# Reshaping a minibinder against a CBS domain-containing protein

Our target was a CBS domain-containing protein from Actinomycetota.

Target sequence: MLFELMEPEEADPVRQLMKYQKGTAGSVMTSEPVILTPDTTVAEALARIREPQLPPAVAAQVFVTRAPMATPTGRYLGIVHFQRLLREPPAEILGGVLDSGIDPLRPETPMVEVTRQMATYDLVALPVVDGANRLVGAVTVDDVLDHSLPPDWRDRDAPPGGASG

Starting binder: SDDDDDEWRRYRRRAIERVLERVAEEGEDLSPEDVMILVLQALRKLDQEMVEILRDPDVDPAEAWRLALELMERLL

Predicted complex (target, then binder):
């Protein structure tokens, strides 16, 4: 009843806040990782991750899905890390180079398990996939560190003299 | 064409191994979770430096490898 009175775009953020318990992949994931089709070329993927506004942990890989290309997406297919993009021919398509062997996270995966899986696969981001095999987000290494470390951990990681602008 | 980028994977493993060696040498009694956090900080720093080099319009992507590897030797 209540959700029938709300516009779909209004209901989806509310449902996500109510759905995900604190300390899980769903509670910390970004809904805006780089998502591309399998027909996207390596050249196009490189241009996409070079966008200066993307955080480095988001730019370090692309996720490959079928349409729709916004979370929740169509069928999740795999991941391509930037180092693979740098070494493949520019005209190659992502469907020919993606890695489908990385077990995706579920939204309910506890953060301690996210940390363990990220370290096991040596990755700085992991896909979060729902029961319908749709990409719903990604957890980056920044999300893990924000969860695990004091709030000012980035200031200690900053170059010397980073106290002022 | 190639299945793997073994060169990149070797550097990531070396970065992890150096973290683990430092933990062992300093004799710190860290939990497995704390060790994993240190590993993730090292991997983050590695990928962050490479992405920064990739975004430099004056750097040819083929040379980005060499620059990142040289920086990694200094950081490790």
């Amino acid at each position: 009843m209540l959700f029938e009175l709300m516009e779909p775009e209004e209901a989806d953020p509310v449902r996500q806040l109510m759905k995900y318990q604190k300390g899980t992949a769903g509670s910390v994931m970004t809904s805006e990782p780089v998502i591309l089709t399998p027909d996207t070329t390596v050249a196009e993927a490189l241009a996409r991750i070079r966008e200066p506004q993307l955080p480095p942990a988001v730019a370090a890989q692309v996720f490959v899905t079928r349409a729709p290309m916004a979370t929740p997406t169509g069928r999740y297919l795999g991941i391509v890390h930037f180092q693979r993009l740098l070494r493949e021919p520019p005209a190659e398509i992502l469907g020919g180079v993606l890695d489908s062997g990385i077990d995706p996270l579920r939204p309910e995966t506890p953060m301690v398990e996210v940390t363990r899986q990220m370290a096991t696969y040596d990755l700085v981001a992991l896909p979060v996939v729902d029961g319908a095999n749709r990409l719903v987000g990604a957890v980056t290494v920044d999300d893990v560190l924000d969860h695990s470390l004091p709030p000012d951990w980035r200031d200690r990681d900053a170059p010397p003299g980073g106290a002022s602008g | 064409s190639d299945d793997d980028d073994d060169e990149w994977r070797r550097y990531r493993r070396r970065a992890i191994e150096r973290v683990l060696e430092r933990v062992a040498e300093e004799g710190e009694d860290l939990s497995p979770e704390d060790v994993m956090i240190l590993v993730l900080q090292a991997l983050r720093k590695l990928d962050q430096e490479m992405v920064e080099i990739l975004r430099d319009p004056d750097v040819d992507p083929a040379e980005a490898w060499r620059l990142a590897l040289e920086l990694m030797e200094r950081l490790l």

Every structure and outcome here was computed by a model, and none was measured in a laboratory.

## The second helix and the target's surface

The first mutant combined Asp5→Asn and Leu54→Lys. Binder Asp5 had no lasting contact, while Leu54 rested against the target's Ile49, Arg50 and Leu86. Computed binding went down sharply, and no reliable bound arrangement emerged. Lysine probably suited neither the hydrophobic neighbours nor the positive arginine, though the two replacements could not be separated.

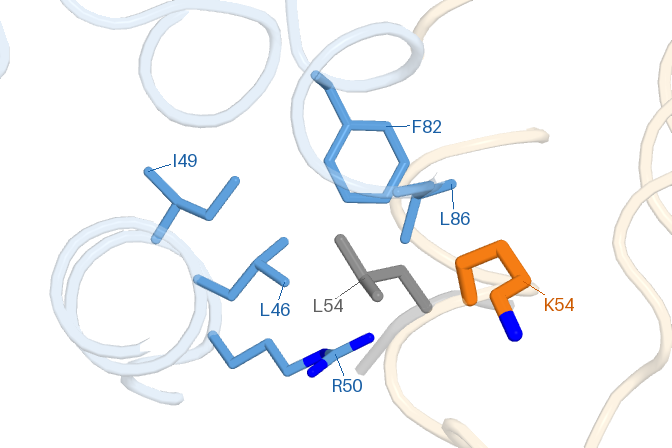
Binder Leu54→Lys, with the old side chain gray and the new one orange, among target Ile49, Arg50 and Leu86 in blue. In every panel, a dashed line is a polar contact in that particular model; the text follows the consensus of the predictions, so the two can differ.

Next came Arg44→Met and Gln48→Leu. Arg44 had touched target Val141 and Trp153 and formed a salt bridge with Asp142, despite the positive Arg154 nearby; Gln48 had touched target Pro56. The result was a large predicted loss. The binder could not be placed with confidence, plausibly because methionine offered Asp142 no countercharge.

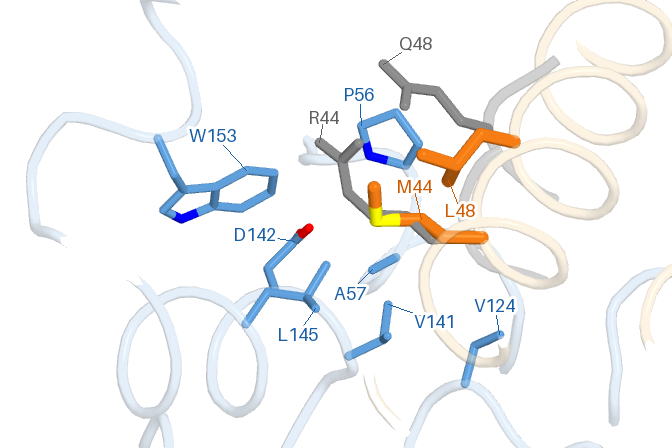
Binder Arg44→Met and Gln48→Leu, with target Pro56, Asp142 and Trp153.

Asp5→Tyr was then paired with Asp47→Lys, whose original aspartate lay against target Val124. Predicted affinity was far lower, again without a dependable complex. A long, positive side chain may have fitted poorly beside that valine, although the tyrosine could also have contributed.

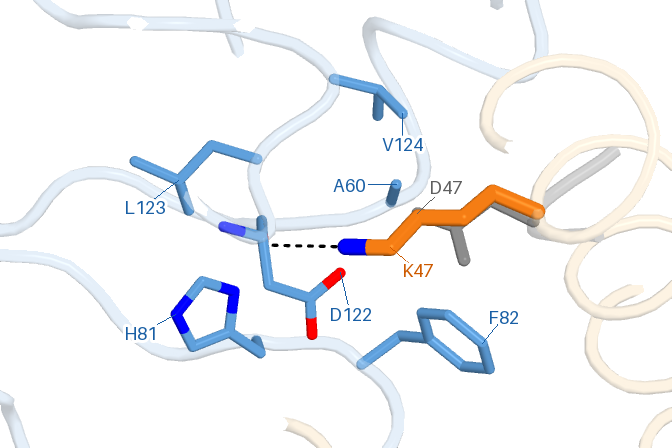
Binder Asp47→Lys, with target His81, Asp122 and Val124.

## The first helix and the rim

Trp8→Phe shrank an aromatic side chain that had leaned on target Phe82 and Gln83. Computed binding hardly moved. Phenylalanine kept only the Gln83 contact, suggesting that the larger ring was dispensable.

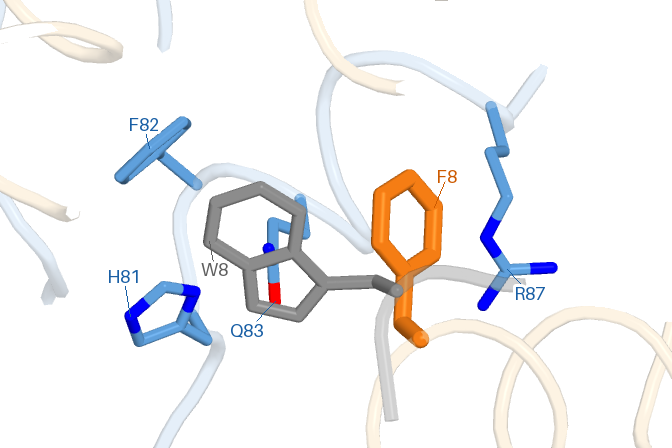
Binder Trp8→Phe, with target Phe82 and Gln83.

Asp3→Glu and Asp34→Glu lengthened two acidic residues, neither in regular contact with the target. The calculation was indifferent, so the starting sequence remained the working design. Both glutamates stayed out of the interface, which probably explained it.

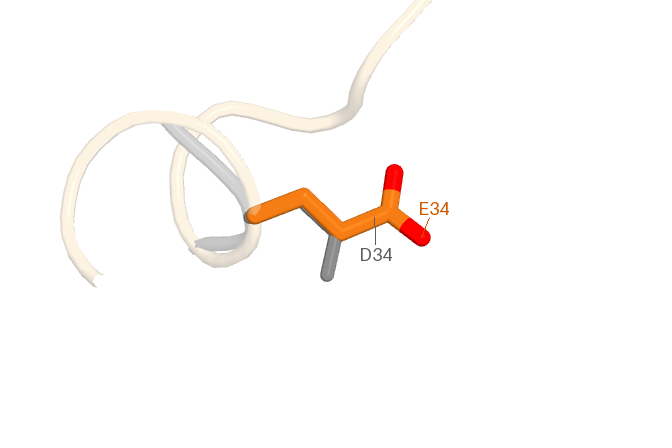
Binder Asp34→Glu, with no target residue near enough to draw.

Val39→Tyr changed another residue without a consistent partner. It was predicted to strengthen binding and entered the working design. The tyrosine reached target Ala119 and Asp122, hydrogen-bonding to the latter, while binder Leu43 gained contacts with target Leu123 and Val124. Here we could credit a single replacement: a longer side chain with a polar tip apparently crossed a gap that valine could not.

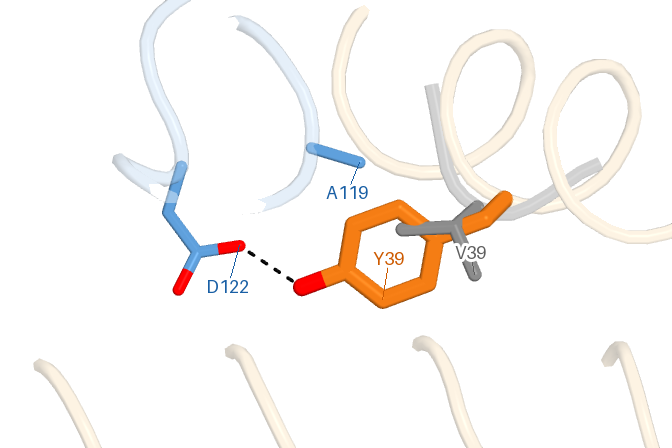
Binder Val39→Tyr, with target Ala119 and Asp122.

## The patches around target Pro56 and Leu145

The next mutant carried Ile37→Thr and Val51→Met. Ile37 had covered target Leu145, Ser148 and Leu149, and Val51 had met target Pro56, Ala60 and Phe82. Predicted affinity stayed level, and neither was kept. Methionine added target Ala59 while threonine retained only Leu149, so a gain and a loss may have cancelled.

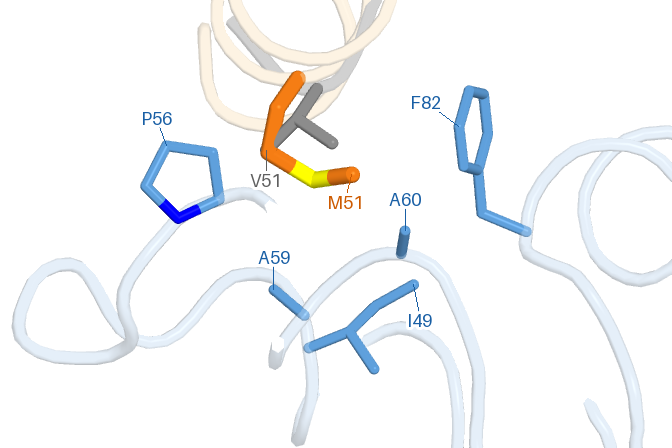
Binder Val51→Met, with target Pro56, Ala59, Ala60 and Phe82.

Gln41→Met and Arg44→Ile replaced a glutamine lying on target Leu145 and Leu149 and the arginine paired with target Asp142. The calculation strongly disfavored them and gave no trustworthy complex. Both mutants lacking Arg44 had fared badly, pointing to its salt bridge, though neither changed it alone.

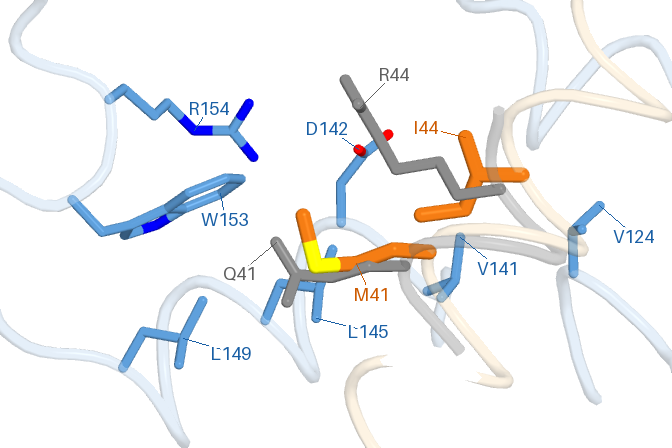
Binder Gln41→Met and Arg44→Ile, with target Asp142, Leu145 and Leu149.

Gln41→Tyr revisited that glutamine, now alongside Arg55→Tyr. Arg55 had touched target Arg50 and hydrogen-bonded to the target's backbone at Ile49, Glu51 and Leu54. Computed binding fell steeply. Tyr41 touched target Leu145 and Trp153 and hydrogen-bonded to Asp157, but Tyr55 merely rested on target Arg50 and Ala59. Arginine can donate to several carbonyls at once, and losing that network probably outweighed the new contacts.

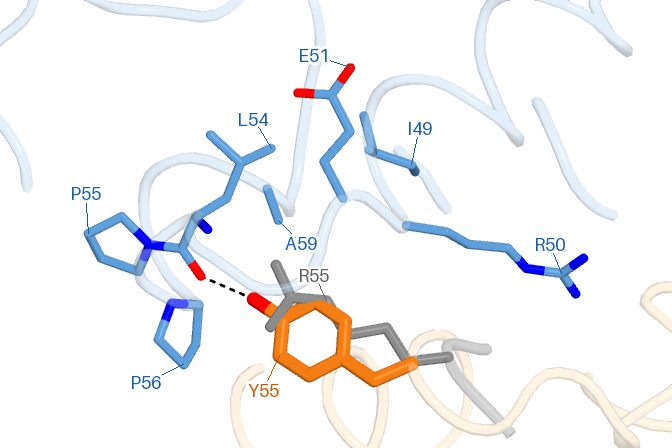
Binder Arg55→Tyr, with target Ile49, Arg50, Glu51 and Leu54.

Gln48→Glu and Val51→Ile altered two residues that shared target Pro56 as a neighbour. This brought a predicted gain, and both joined the working design. Glu48 stayed on Pro56, and Ile51 kept valine's contacts while adding target Ala59. Elsewhere, binder Asp2 paired with target Arg84, and binder Arg13 bonded to the backbone of target Ala119. Methionine had also reached Ala59, so that contact alone was an incomplete explanation; isoleucine's branched shape or glutamate's charge may have mattered.

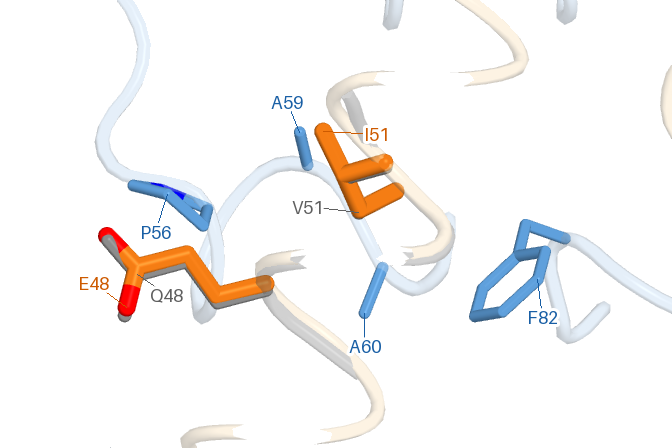
Binder Gln48→Glu and Val51→Ile, with target Pro56, Ala59 and Phe82.

Then came Ile37→Leu and Pro61→Asp. Ile37 still lay on target Leu145, Ser148 and Leu149, and Pro61, in the third helix, touched target Leu46 and Leu86. The pair was predicted to weaken binding. Leu37 held only Ser148, and Asp61 traded its hydrophobic contacts for a salt bridge with target Arg50. Several polar contacts near the binder's N-terminal end also vanished, and the new bridge apparently could not compensate.

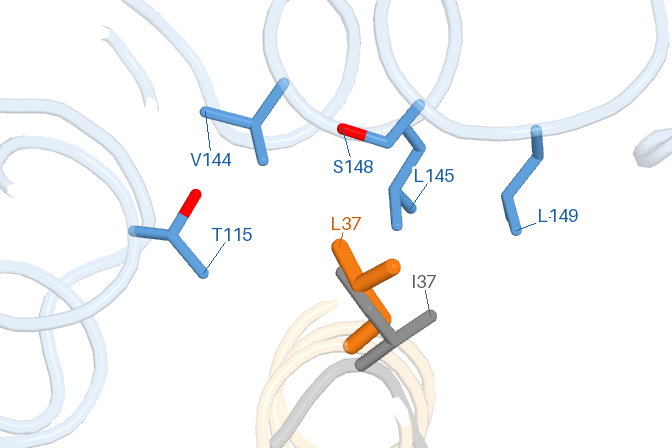
Binder Ile37→Leu, with target Leu145, Ser148 and Leu149.

## Around target Phe82 and Asp122

Trp8→Phe returned, together with Leu54→Val. Trp8 had touched target Phe82 and Gln83; binder Leu54 now lay on target Ile49 and Phe82, its backbone bonded to Arg50. Predicted affinity was higher, and both were carried forward. Phe8 touched only Gln83, while Val54 kept the backbone bond and sat against target Phe82 and Leu86. Since Phe8 had been neutral earlier, a better-fitting valine was the likelier cause, although the background had changed.

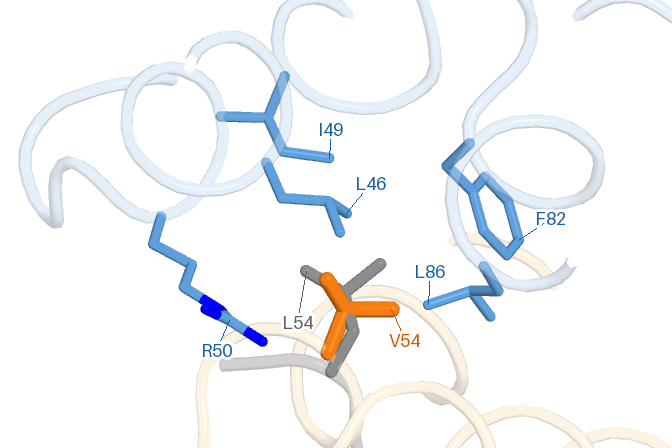
Binder Leu54→Val, with target Arg50, Phe82 and Leu86.

Arg13→Gly arrived with Glu49→Gln. Arg13 had bonded to the backbone of target Ala119 and formed a salt bridge with Asp122, whereas Glu49 had no stable partner. Computed binding went down. Neither new residue engaged the target, and glycine, besides giving up arginine's contacts, may have loosened the first helix.

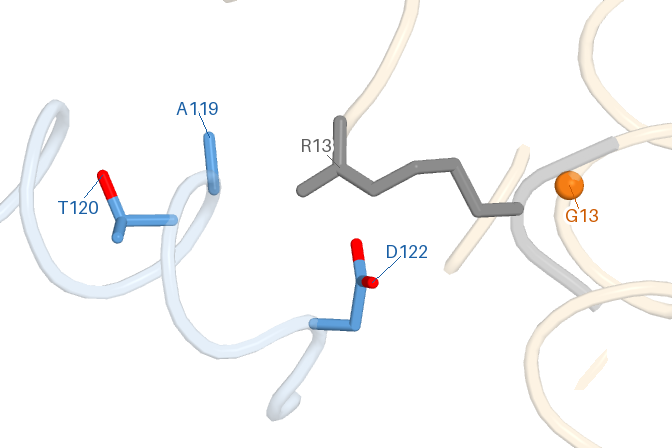
Binder Arg13→Gly, with target Ala119, Thr120 and Asp122.

Gln41→Asp and Leu43→Val shortened two side chains, the first lying on target Leu145 and Leu149, the second on Asp122, Leu123 and Val124. This mutant was disfavored by the calculation. Both new residues only grazed the target, and binder Arg44 lost its bridge to target Asp142. Insufficient reach was a likely reason, perhaps compounded by the added negative charge.

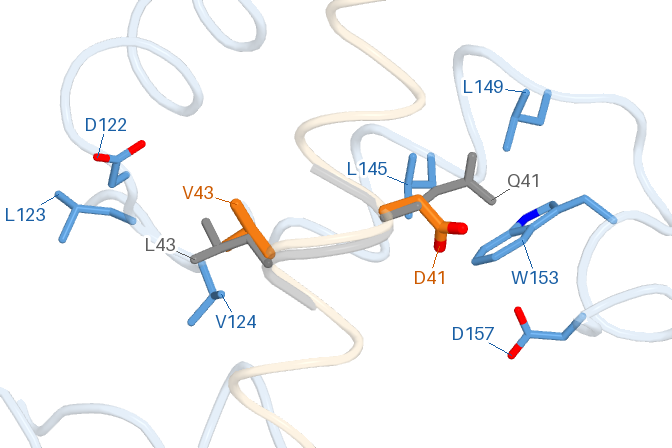
Binder Gln41→Asp and Leu43→Val, with target Leu123, Val124, Leu145 and Trp153.

## The binder's N-terminus and the middle of its second helix

Asp5→Gln and Asp47→Thr removed two negative charges. By now Asp5 hydrogen-bonded to target Gln83 and paired with Arg84 and Arg87, while Asp47 still touched target Val124. Computed binding went up, and the working design took both. Gln5 lay against Gln83 and Arg84 and bonded to their backbones; Thr47 stayed on Val124. Threonine's methyl group and lack of charge may have suited that hydrophobic neighbour, but either replacement could have been responsible.

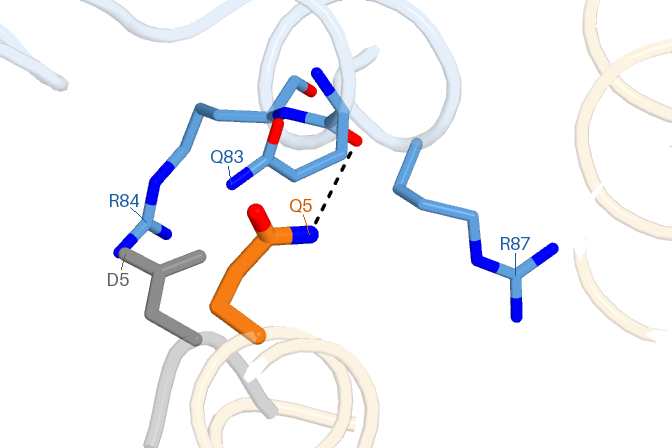
Binder Asp5→Gln, with target Gln83, Arg84 and Arg87.

Leu40→Phe and Thr47→Ser changed a leucine seated on target Met118 and Ala119 and the threonine on target Val124. A large predicted loss followed. Ser47 kept its contact, and Phe40 additionally reached target Thr115, Val141, Val144 and Leu145, yet binder Gln5 lost its bonds to the target's backbone. So more contacts did not mean a better design; the ring may have wedged the binder out of position, or threonine's methyl may have been missed.

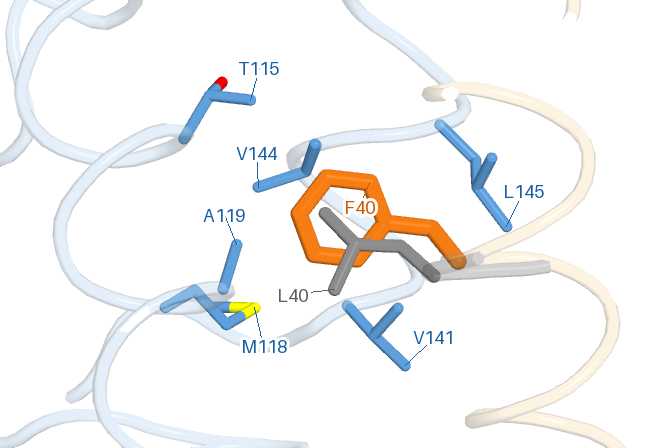
Binder Leu40→Phe, with target Met118, Ala119, Val141 and Leu145.

Gln5→Glu put a charge on the residue bonded to the backbones of target Gln83 and Arg84. Predicted affinity was essentially unchanged, and glutamine stayed. Glutamate exchanged those bonds for a hydrogen bond to Gln83 and a salt bridge with Arg84, apparently an even trade.

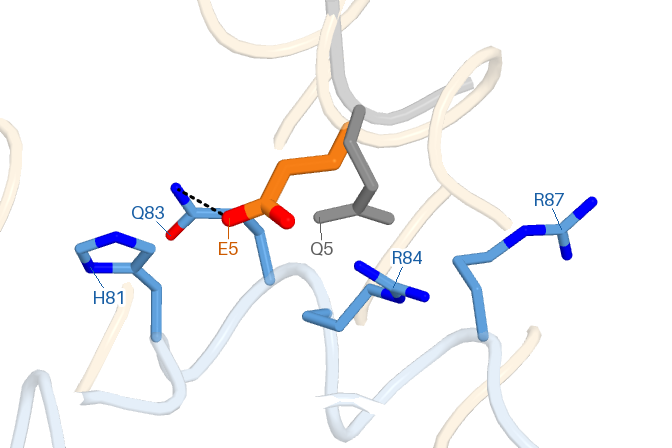
Binder Gln5→Glu, with target Gln83, Arg84 and Arg87.

## The whole interface

The best design carried Asp5→Gln, Trp8→Phe, Val39→Tyr, Asp47→Thr, Gln48→Glu, Val51→Ile and Leu54→Val. The calculation favored it far above the start and modelled its interface confidently.

Final binder: SDDDQDEFRRYRRRAIERVLERVAEEGEDLSPEDVMILYLQALRKLTEEMIEIVRDPDVDPAEAWRLALELMERLL

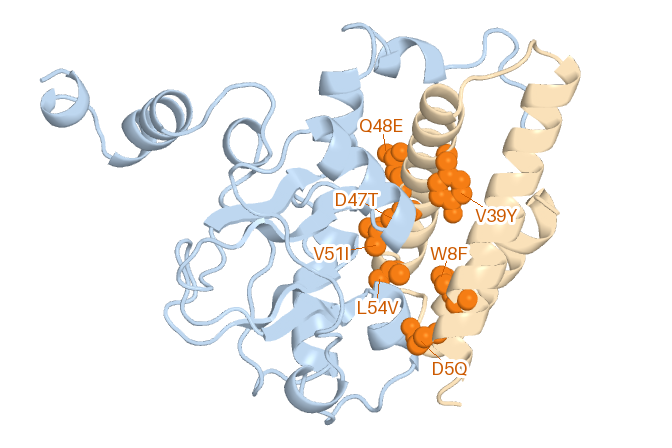
The final complex, with the target pale blue, the binder pale orange and side chains that differ from the start as orange spheres.

So what did this target want? The predictions favored an interface carried by the binder's second helix, with moderately sized aliphatic side chains at 37, 40, 43, 51 and 54. They favored arginine at 44 for target Asp142 and at 55 for the target's backbone, and tyrosine at 39 for target Asp122, the only gain traced to one replacement. Glutamine at 41, threonine at 47 and glutamate at 48 completed that face, supported by glutamine or glutamate at 5, an aromatic ring at 8, arginine at 13 and proline at 61.

The warnings all came from paired replacements, so they were less certain. The predictions favored avoiding lysine at binder positions 47 and 54, a bulky ring at 40, shorter side chains at 41 and 43, and the loss of arginine at 13, 44 or 55.